Interviewer: The target is a response regulator transcription factor from Bacteroides, possibly just one domain of it.

Target sequence: MKILVIEDELATVRGSFELANLYAFDGNLQITFVVKSQDVNFQHMNEYAVVFVDISLANNSQMDGFSIMKKIHDEQPDILNKTIILTGNNKIEEKLQDQDVDFQKIKIVYKPASYKTIASVIKEKTERH

Starting minibinder: PPEGMEVITVYLGDLKIEIIKLPNGLWDVEIFRDDKAIFNVSGIGPPEEALRKAAEFLKKLAQ

Backbone model:
Amino acid sequence: MKILVIEDELATVRGSFELANLYAFDGNLQITFVVKSQDVNFQHMNEYAVVFVDISLANNSQMDGFSIMKKIHDEQPDILNKTIILTGNNKIEEKLQDQDVDFQKIKIVYKPASYKTIASVIKEKTERH
Amino acid sequence: PPEGMEVITVYLGDLKIEIIKLPNGLWDVEIFRDDKAIFNVSGIGPPEEALRKAAEFLKKLAQ
């Protein structure tokens, strides 16, 4: 099962994702970390079972997380159902209302993200009951 | 969960602290308030560095 994580500060999240993989998935997740928006392959995003998008992608990216979410919405809206916002900003819901697109139904994971939370949201998006 | 996983849970006032060790040497320290994670740190190697970082965070909360 393939997981995409778009996050520029890997040191803040890599350990939690790797622990979630071992804890709940026996290390069987294939996790790809992308640190810059220009390195994201939007045409092949449907290959991933879950996509995590950090809203606060910093200065080395051509697009911030809101721009990535809007591009997904405009070009491949079916991917939004497997997209999760990763944020340290507790006012993110207000910022989502300021967008031209209704992102309010998208799952939000707040940083610092527990490995249990990461495992739970991946299972929510991928497992049948 | 993986065999050999160790979890220590410590309650300190309104905080829950989980200290997790895996047999591959991965450590994780998480601190919760009101069931919400407010701190985590993980890594490979000596567990003392993860615990030191958690202690530094707790000192900042006490201010």

Designer: All structures and binding effects here are predictions from computer models, not measurements.

Interviewer: What happens with Pro2→Ile in the binder's opening loop and Ile38→Tyr in its fourth strand?

Designer: The mutant is a poorer predicted binder than the starting design, which remains the parent. Neither has a reliable placement on the target, so there are no contacts to explain the difference.

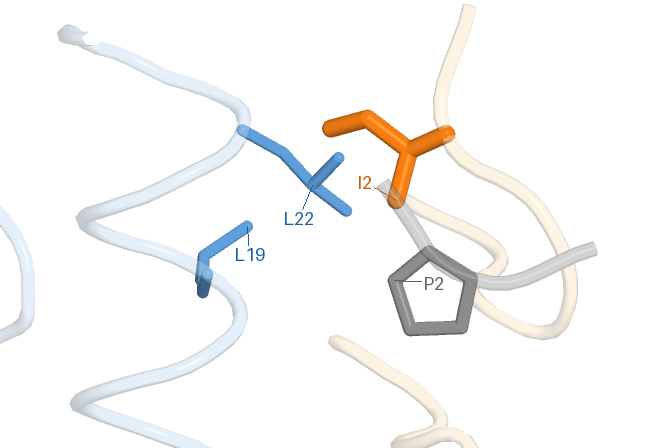
Pro2→Ile near target Leu19 and Leu22, with the parent overlaid on the mutant's pose, the old side chain gray, the new one orange and target residues blue. Throughout, dashed lines are the polar contacts of just the one model drawn; the text goes by what most predictions agree on, which may be fewer bonds.

Interviewer: And Pro2→Gln with Glu30→Arg, in the third strand?

Designer: That also gives a poorer predicted binder. The loop loses a rigid proline and the strand has a charge reversed, but with both poses uncertain, I can't tie the result to either edit.

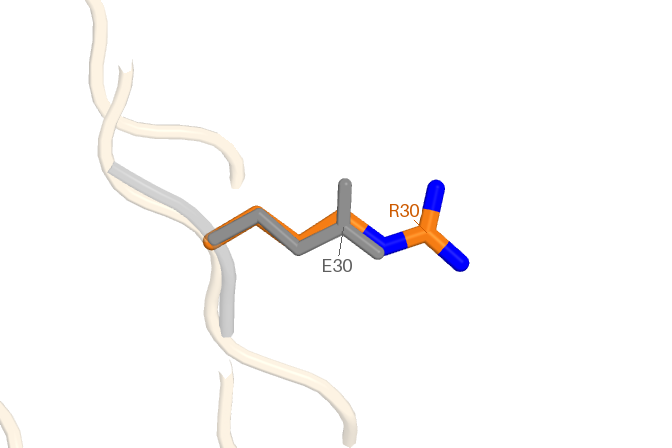
Glu30→Arg, with the parent overlaid on the mutant's pose and no target residue close enough to draw.

Interviewer: What about Asn40→Leu, in the fourth strand?

Designer: This mutant is a better predicted binder and becomes the parent. It now has a credible pose, with Leu40 lightly brushing Thr12 and Ser16 on a target helix and Pro112, Ala113 and Ser114 in a target loop. Leucine is easier to take out of water than asparagine and may help the strand settle there, although such light contact is only a partial explanation.

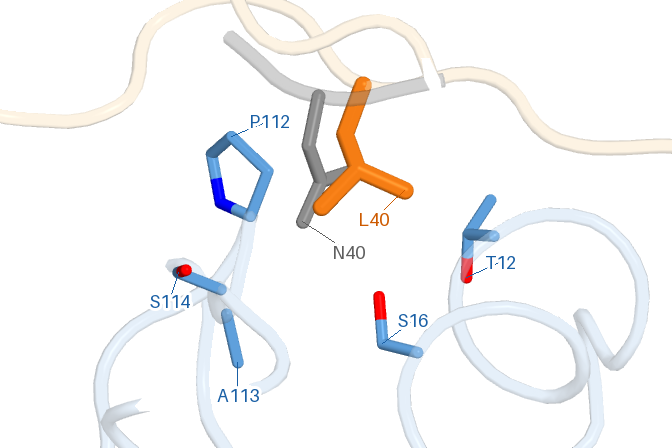
Asn40→Leu beside target Thr12, Ser16, Pro112, Ala113 and Ser114.

Interviewer: How does that parent take Pro2→Leu with Phe32→Tyr, in the third strand?

Designer: The result is a poorer predicted binder. In the parent, Pro2 rests against the target's Leu22 and Tyr23, while Phe32 grazes its Ser114. The mutant has no dependable pose. Proline's compact ring may suit that hydrophobic patch, but the hydroxyl added at position 32 could also be responsible.

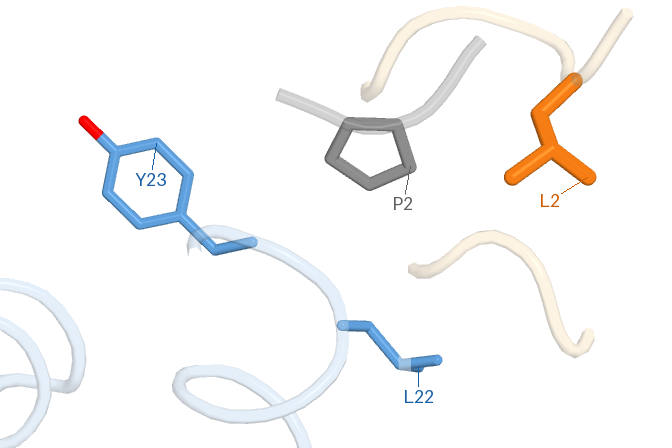
Pro2→Leu overlaid on the parent's pose, near target Leu22 and Tyr23.

Interviewer: What does Glu30→Met do alone?

Designer: It makes a far poorer predicted binder. The parent's Glu30 hydrogen-bonds to target Ser114 and lies against that residue and Tyr115. Methionine has similar reach but no carboxylate, and the pose becomes uncertain. I infer that the polar contact helps hold this arrangement together.

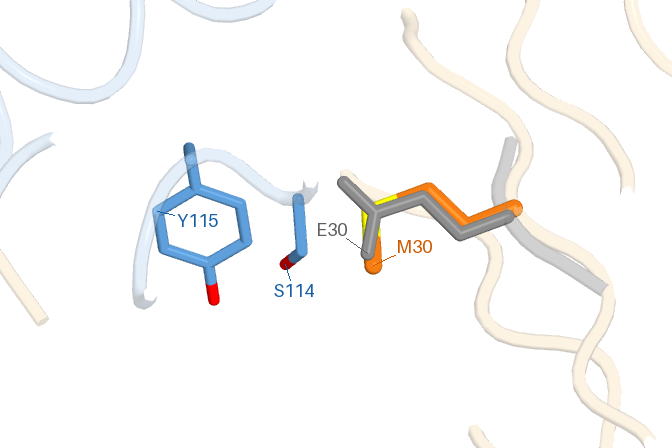
Glu30→Met overlaid on the parent's pose, near target Ser114 and Tyr115.

Interviewer: And Glu30→His?

Designer: Again the mutant is a far poorer predicted binder, with no settled placement. Histidine can form hydrogen bonds, but its ring has a different shape and usually no charge. Polarity alone seems insufficient to replace glutamate beside target Ser114.

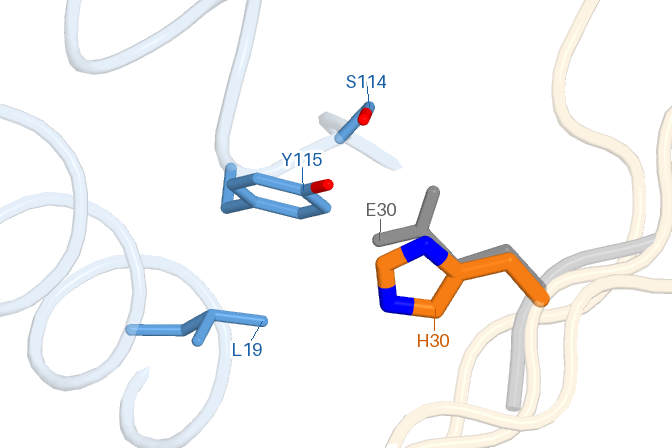
Glu30→His overlaid on the parent's pose, near target Leu19, Ser114 and Tyr115.

Interviewer: Back in the fourth strand, what comes of Phe39→Leu with Leu40→Lys?

Designer: A poorer predicted binder. The parent's Phe39 just reaches target Pro112, and Leu40 sits between the target's helix and loop. The mutant can't be placed reliably. A charge among those uncharged target residues could be costly, though the loss of the aromatic ring may matter too.

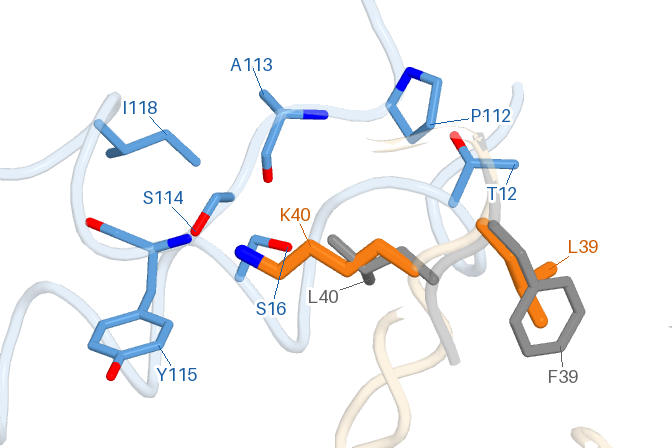
Phe39→Leu and Leu40→Lys overlaid on the parent's pose, near target Thr12, Ser16 and Pro112 through Tyr115.

Interviewer: What about Phe39→His by itself?

Designer: This too is a poorer predicted binder, and its pose is uncertain. Histidine keeps a ring, but a smaller, more polar one. Since Phe39 only skims target Pro112, the contacts explain little; it might also support the binder's own fold.

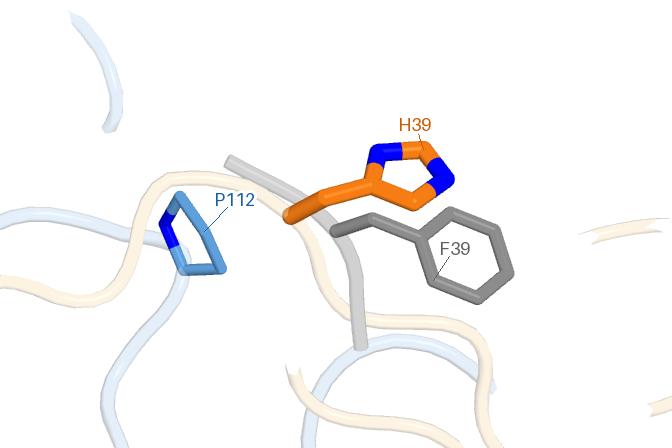
Phe39→His near target Pro112.

Interviewer: Suppose the binder gets Leu22→Tyr in its second strand, along with Glu30→Tyr.

Designer: Then it is a poorer predicted binder than the parent. Binder Leu22 normally packs against target Leu19, a natural hydrophobic pairing, and Glu30 bonds to target Ser114. With both replaced by bulky rings, no clear pose emerges. Losing glutamate could be enough, so this says little about position 22.

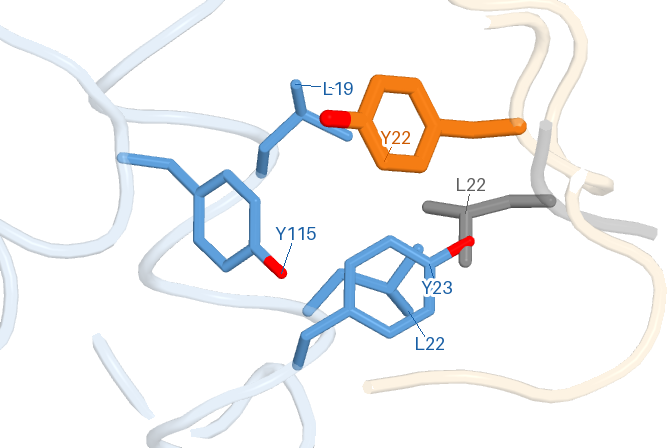
Binder Leu22→Tyr near target Leu19, Leu22, Tyr23 and Tyr115.

Interviewer: How about Pro2→Asn with Asp28→Tyr, in the third strand?

Designer: The pair yields a poorer predicted binder. The parent has Pro2 against the target's Leu22 and Tyr23, and Asp28 against its Leu19, whereas the mutant's placement is unresolved. Asparagine may be too polar for the first site, or tyrosine too large for the second.

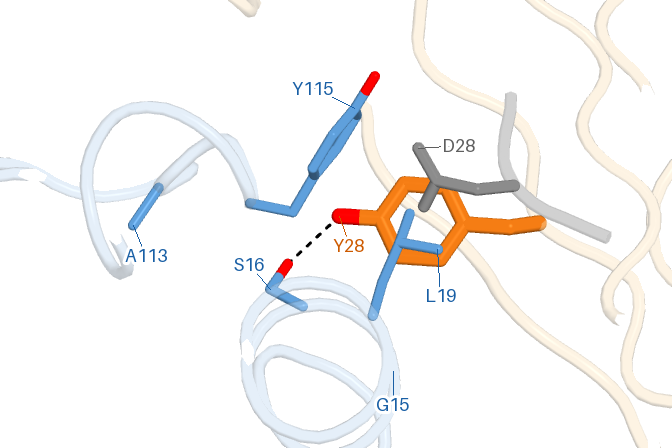
Asp28→Tyr near target Gly15, Ser16, Leu19, Ala113 and Tyr115.

Interviewer: And Ala37→Tyr with Leu40→Gln, both in the fourth strand?

Designer: That mutant is a poorer predicted binder as well, without a trustworthy pose. Ala37's methyl group sits against target Pro112 in the parent, and tyrosine may not fit there. Meanwhile, glutamine returns an amide to position 40, where leucine does better than asparagine. Either edit could account for the result.

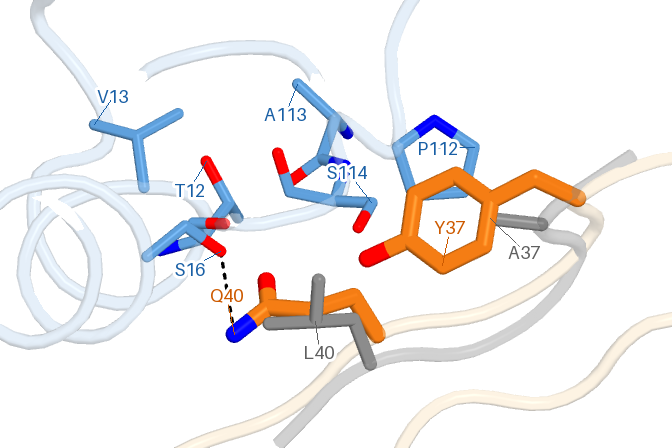
Ala37→Tyr and Leu40→Gln near target Thr12, Val13, Ser16 and Pro112 through Ser114.

Interviewer: What happens with Met5→Val in the opening loop and Phe32→Leu?

Designer: It is about as good a predicted binder as the parent, which stays in place. Met5 packs against target Tyr23 and Tyr115, while the shorter Val5 meets target Leu19 instead. Leu32 gives up the faint contact with target Ser114. Elsewhere, binder Pro23 gains target Leu22, but binder Pro1, Ile20 and Leu26 lose target Tyr23, Tyr115 and Leu19, respectively. The hydrophobic packing seems to rearrange without a net gain.

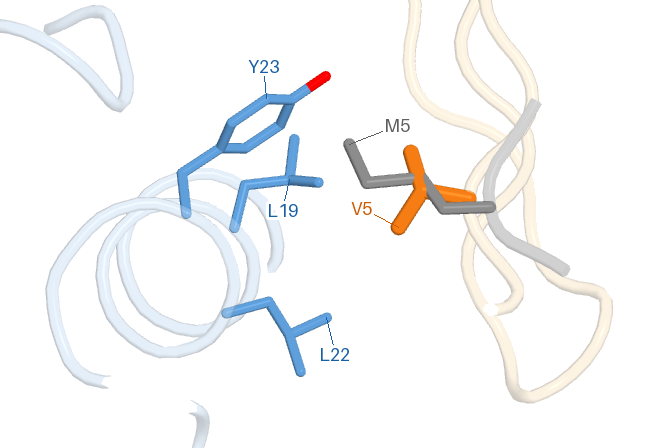
Met5→Val near target Leu19, Leu22 and Tyr23, with the parent overlaid on the mutant's pose.

Interviewer: What about Pro1→Leu, at the binder's very start, with Ala37→Trp?

Designer: Together they make a far poorer predicted binder. The parent's Pro1 leans on target Tyr23 and its Ala37 on target Pro112, but the mutant has no reliable pose. Tryptophan may crowd the target loop, though its effect can't be separated from that of losing proline.

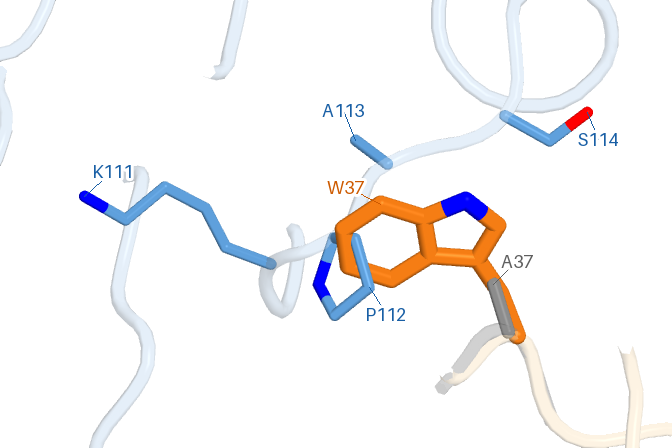
Ala37→Trp overlaid on the parent's pose, near target Lys111, Pro112, Ala113 and Ser114.

Interviewer: And Glu30→Met combined with Phe39→Glu?

Designer: Here too we get a far poorer predicted binder, with an uncertain placement. The carboxylate that bonds to target Ser114 is gone, and a charge replaces the ring near target Pro112. Glu30→Met causes a large drop alone, so I can only say that Glu39 doesn't rescue it.

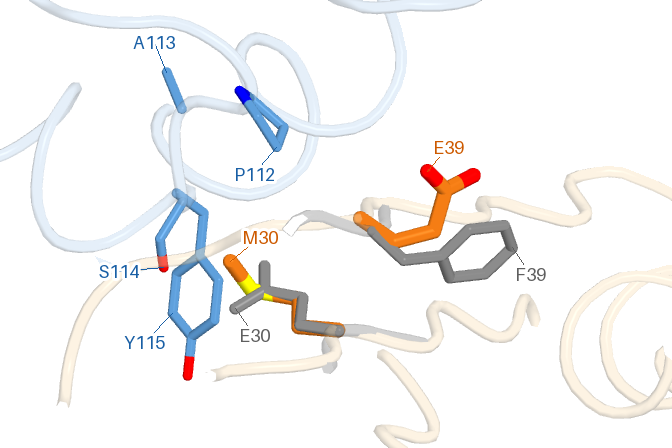
Glu30→Met and Phe39→Glu overlaid on the parent's pose, near target Pro112 through Tyr115.

Interviewer: How do Leu26→Phe and Glu30→Tyr fare, both in the third strand?

Designer: The mutant is a poorer predicted binder. Leu26 lies against target Leu19 in the parent, and Glu30 against target Ser114 and Tyr115. Aromatic rings could in principle pack on those surfaces, yet no firm pose results. That fits a need for glutamate in this arrangement and leaves Phe26's effect unknown.

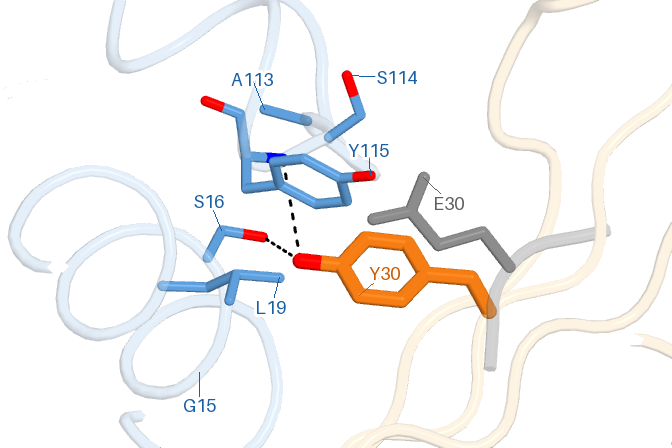
Glu30→Tyr near target Gly15, Ser16, Leu19 and Ala113 through Tyr115.

Interviewer: What about Asp28→Val with Ala37→Leu?

Designer: This is a far better predicted binder, and it becomes the parent. The pose shifts. Where Asp28 meets target Leu19, Val28 packs on target Gly15, whose lack of a side chain allows a close approach to the helix. Leu37 keeps alanine's contact with target Pro112 and extends to Ala113 and Ser114. Binder Met5 gains the target's Leu19 and Leu22, and binder Leu22 gains target Glu18. Binder Pro1 leaves target Tyr23, while Met5 and Ile20 leave target Tyr115.

Valine suits a strand and removes a charge from the interface, and leucine covers more of the loop without an aromatic ring's bulk. Both plausibly help, but neither edit is tested alone.

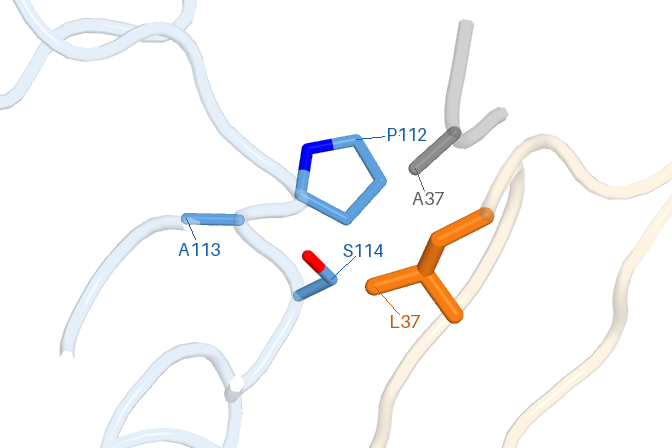
Ala37→Leu beside target Pro112, Ala113 and Ser114.

Interviewer: From there, what do Glu6→Lys in the first strand and Ala50→Val in the binder's helix do?

Designer: They give a better predicted binder, and both carry forward into a new parent. Neither position touches the target consistently, before or after, so contacts don't explain the gain. An effect on the binder's fold or overall charge is possible.

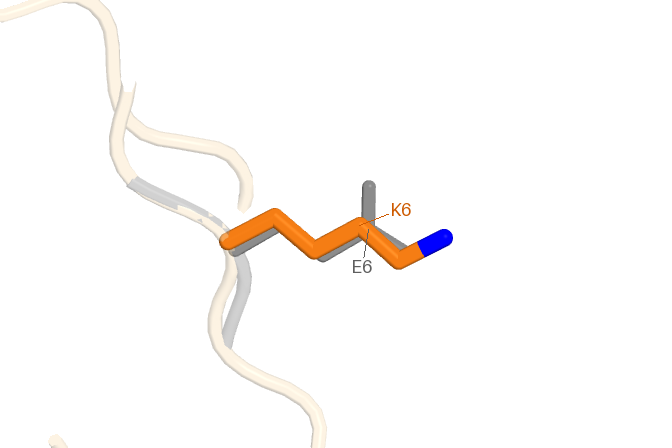
Glu6→Lys, with no target residue close enough to draw.

Interviewer: And Val28→Gln?

Designer: That mutant is a far poorer predicted binder, so valine stays. Gln28 keeps the contact with target Gly15, reaches Leu19, and hydrogen-bonds to Ser16, including its backbone. But binder Leu26 trades target Arg14 and Glu18 for Gly15, binder Leu40 loses target Ser16, and binder Met5 and Ile20 return to target Tyr115. The longer, polar side chain seems to disturb the surrounding fit by more than its hydrogen bonds repay.

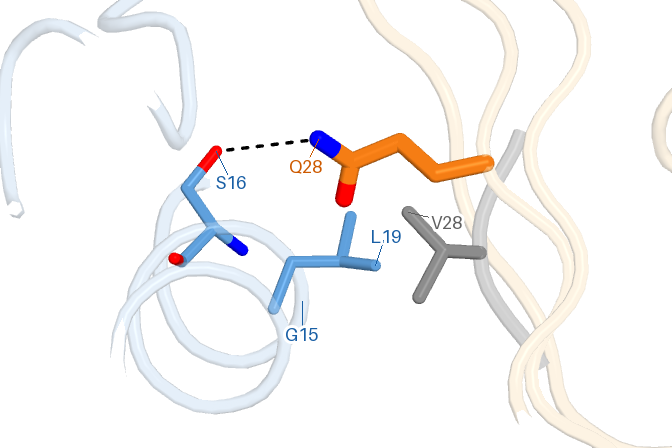
Val28→Gln beside target Gly15, Ser16 and Leu19.

Interviewer: Which design comes out best overall?

Designer: The one carrying Glu6→Lys, Asp28→Val, Ala37→Leu, Asn40→Leu and Ala50→Val. It is a far better predicted binder than the starting design, with a confidently modelled interface.

Final sequence: PPEGMKVITVYLGDLKIEIIKLPNGLWVVEIFRDDKLIFLVSGIGPPEEVLRKAAEFLKKLAQ

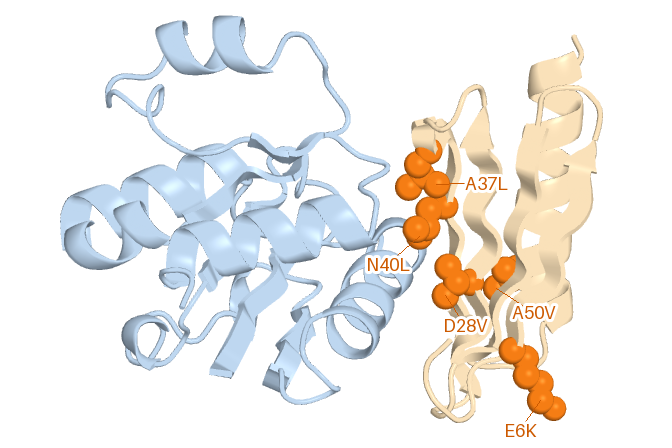
The final complex, with the target pale blue, the binder pale orange and side chains that differ from the start as orange spheres.

Interviewer: So what does this target want from a binder?

Designer: The predictions favor a mostly nonpolar face laid along the target helix from Ala11 to Tyr23. Binder Pro2, Met5, Ile20 and Leu22 together cover the target's Leu19, Leu22 and Tyr23, while binder Leu26 and Ile44 pack against target Arg14. Binder Ser42 adds hydrogen bonds to the backbone of target Ala11 and Gly15.

They favor compact valine at binder position 28, over target Gly15, and leucine at 40, against target Ser16. Leucine at 37 covers the target's Pro112 to Ser114 loop, though its benefit is seen only alongside Val28. Glu30 and Phe39 are worth keeping: replacing either weakens predicted binding in the earlier pose, even though neither is among the final design's steady contacts.

The predictions argue against glutamine at 28, despite its extra hydrogen bonds, and against polar side chains at 40. More tentatively, since the evidence comes from paired edits, they disfavor large aromatic rings at 28 and 37 and replacing Pro2.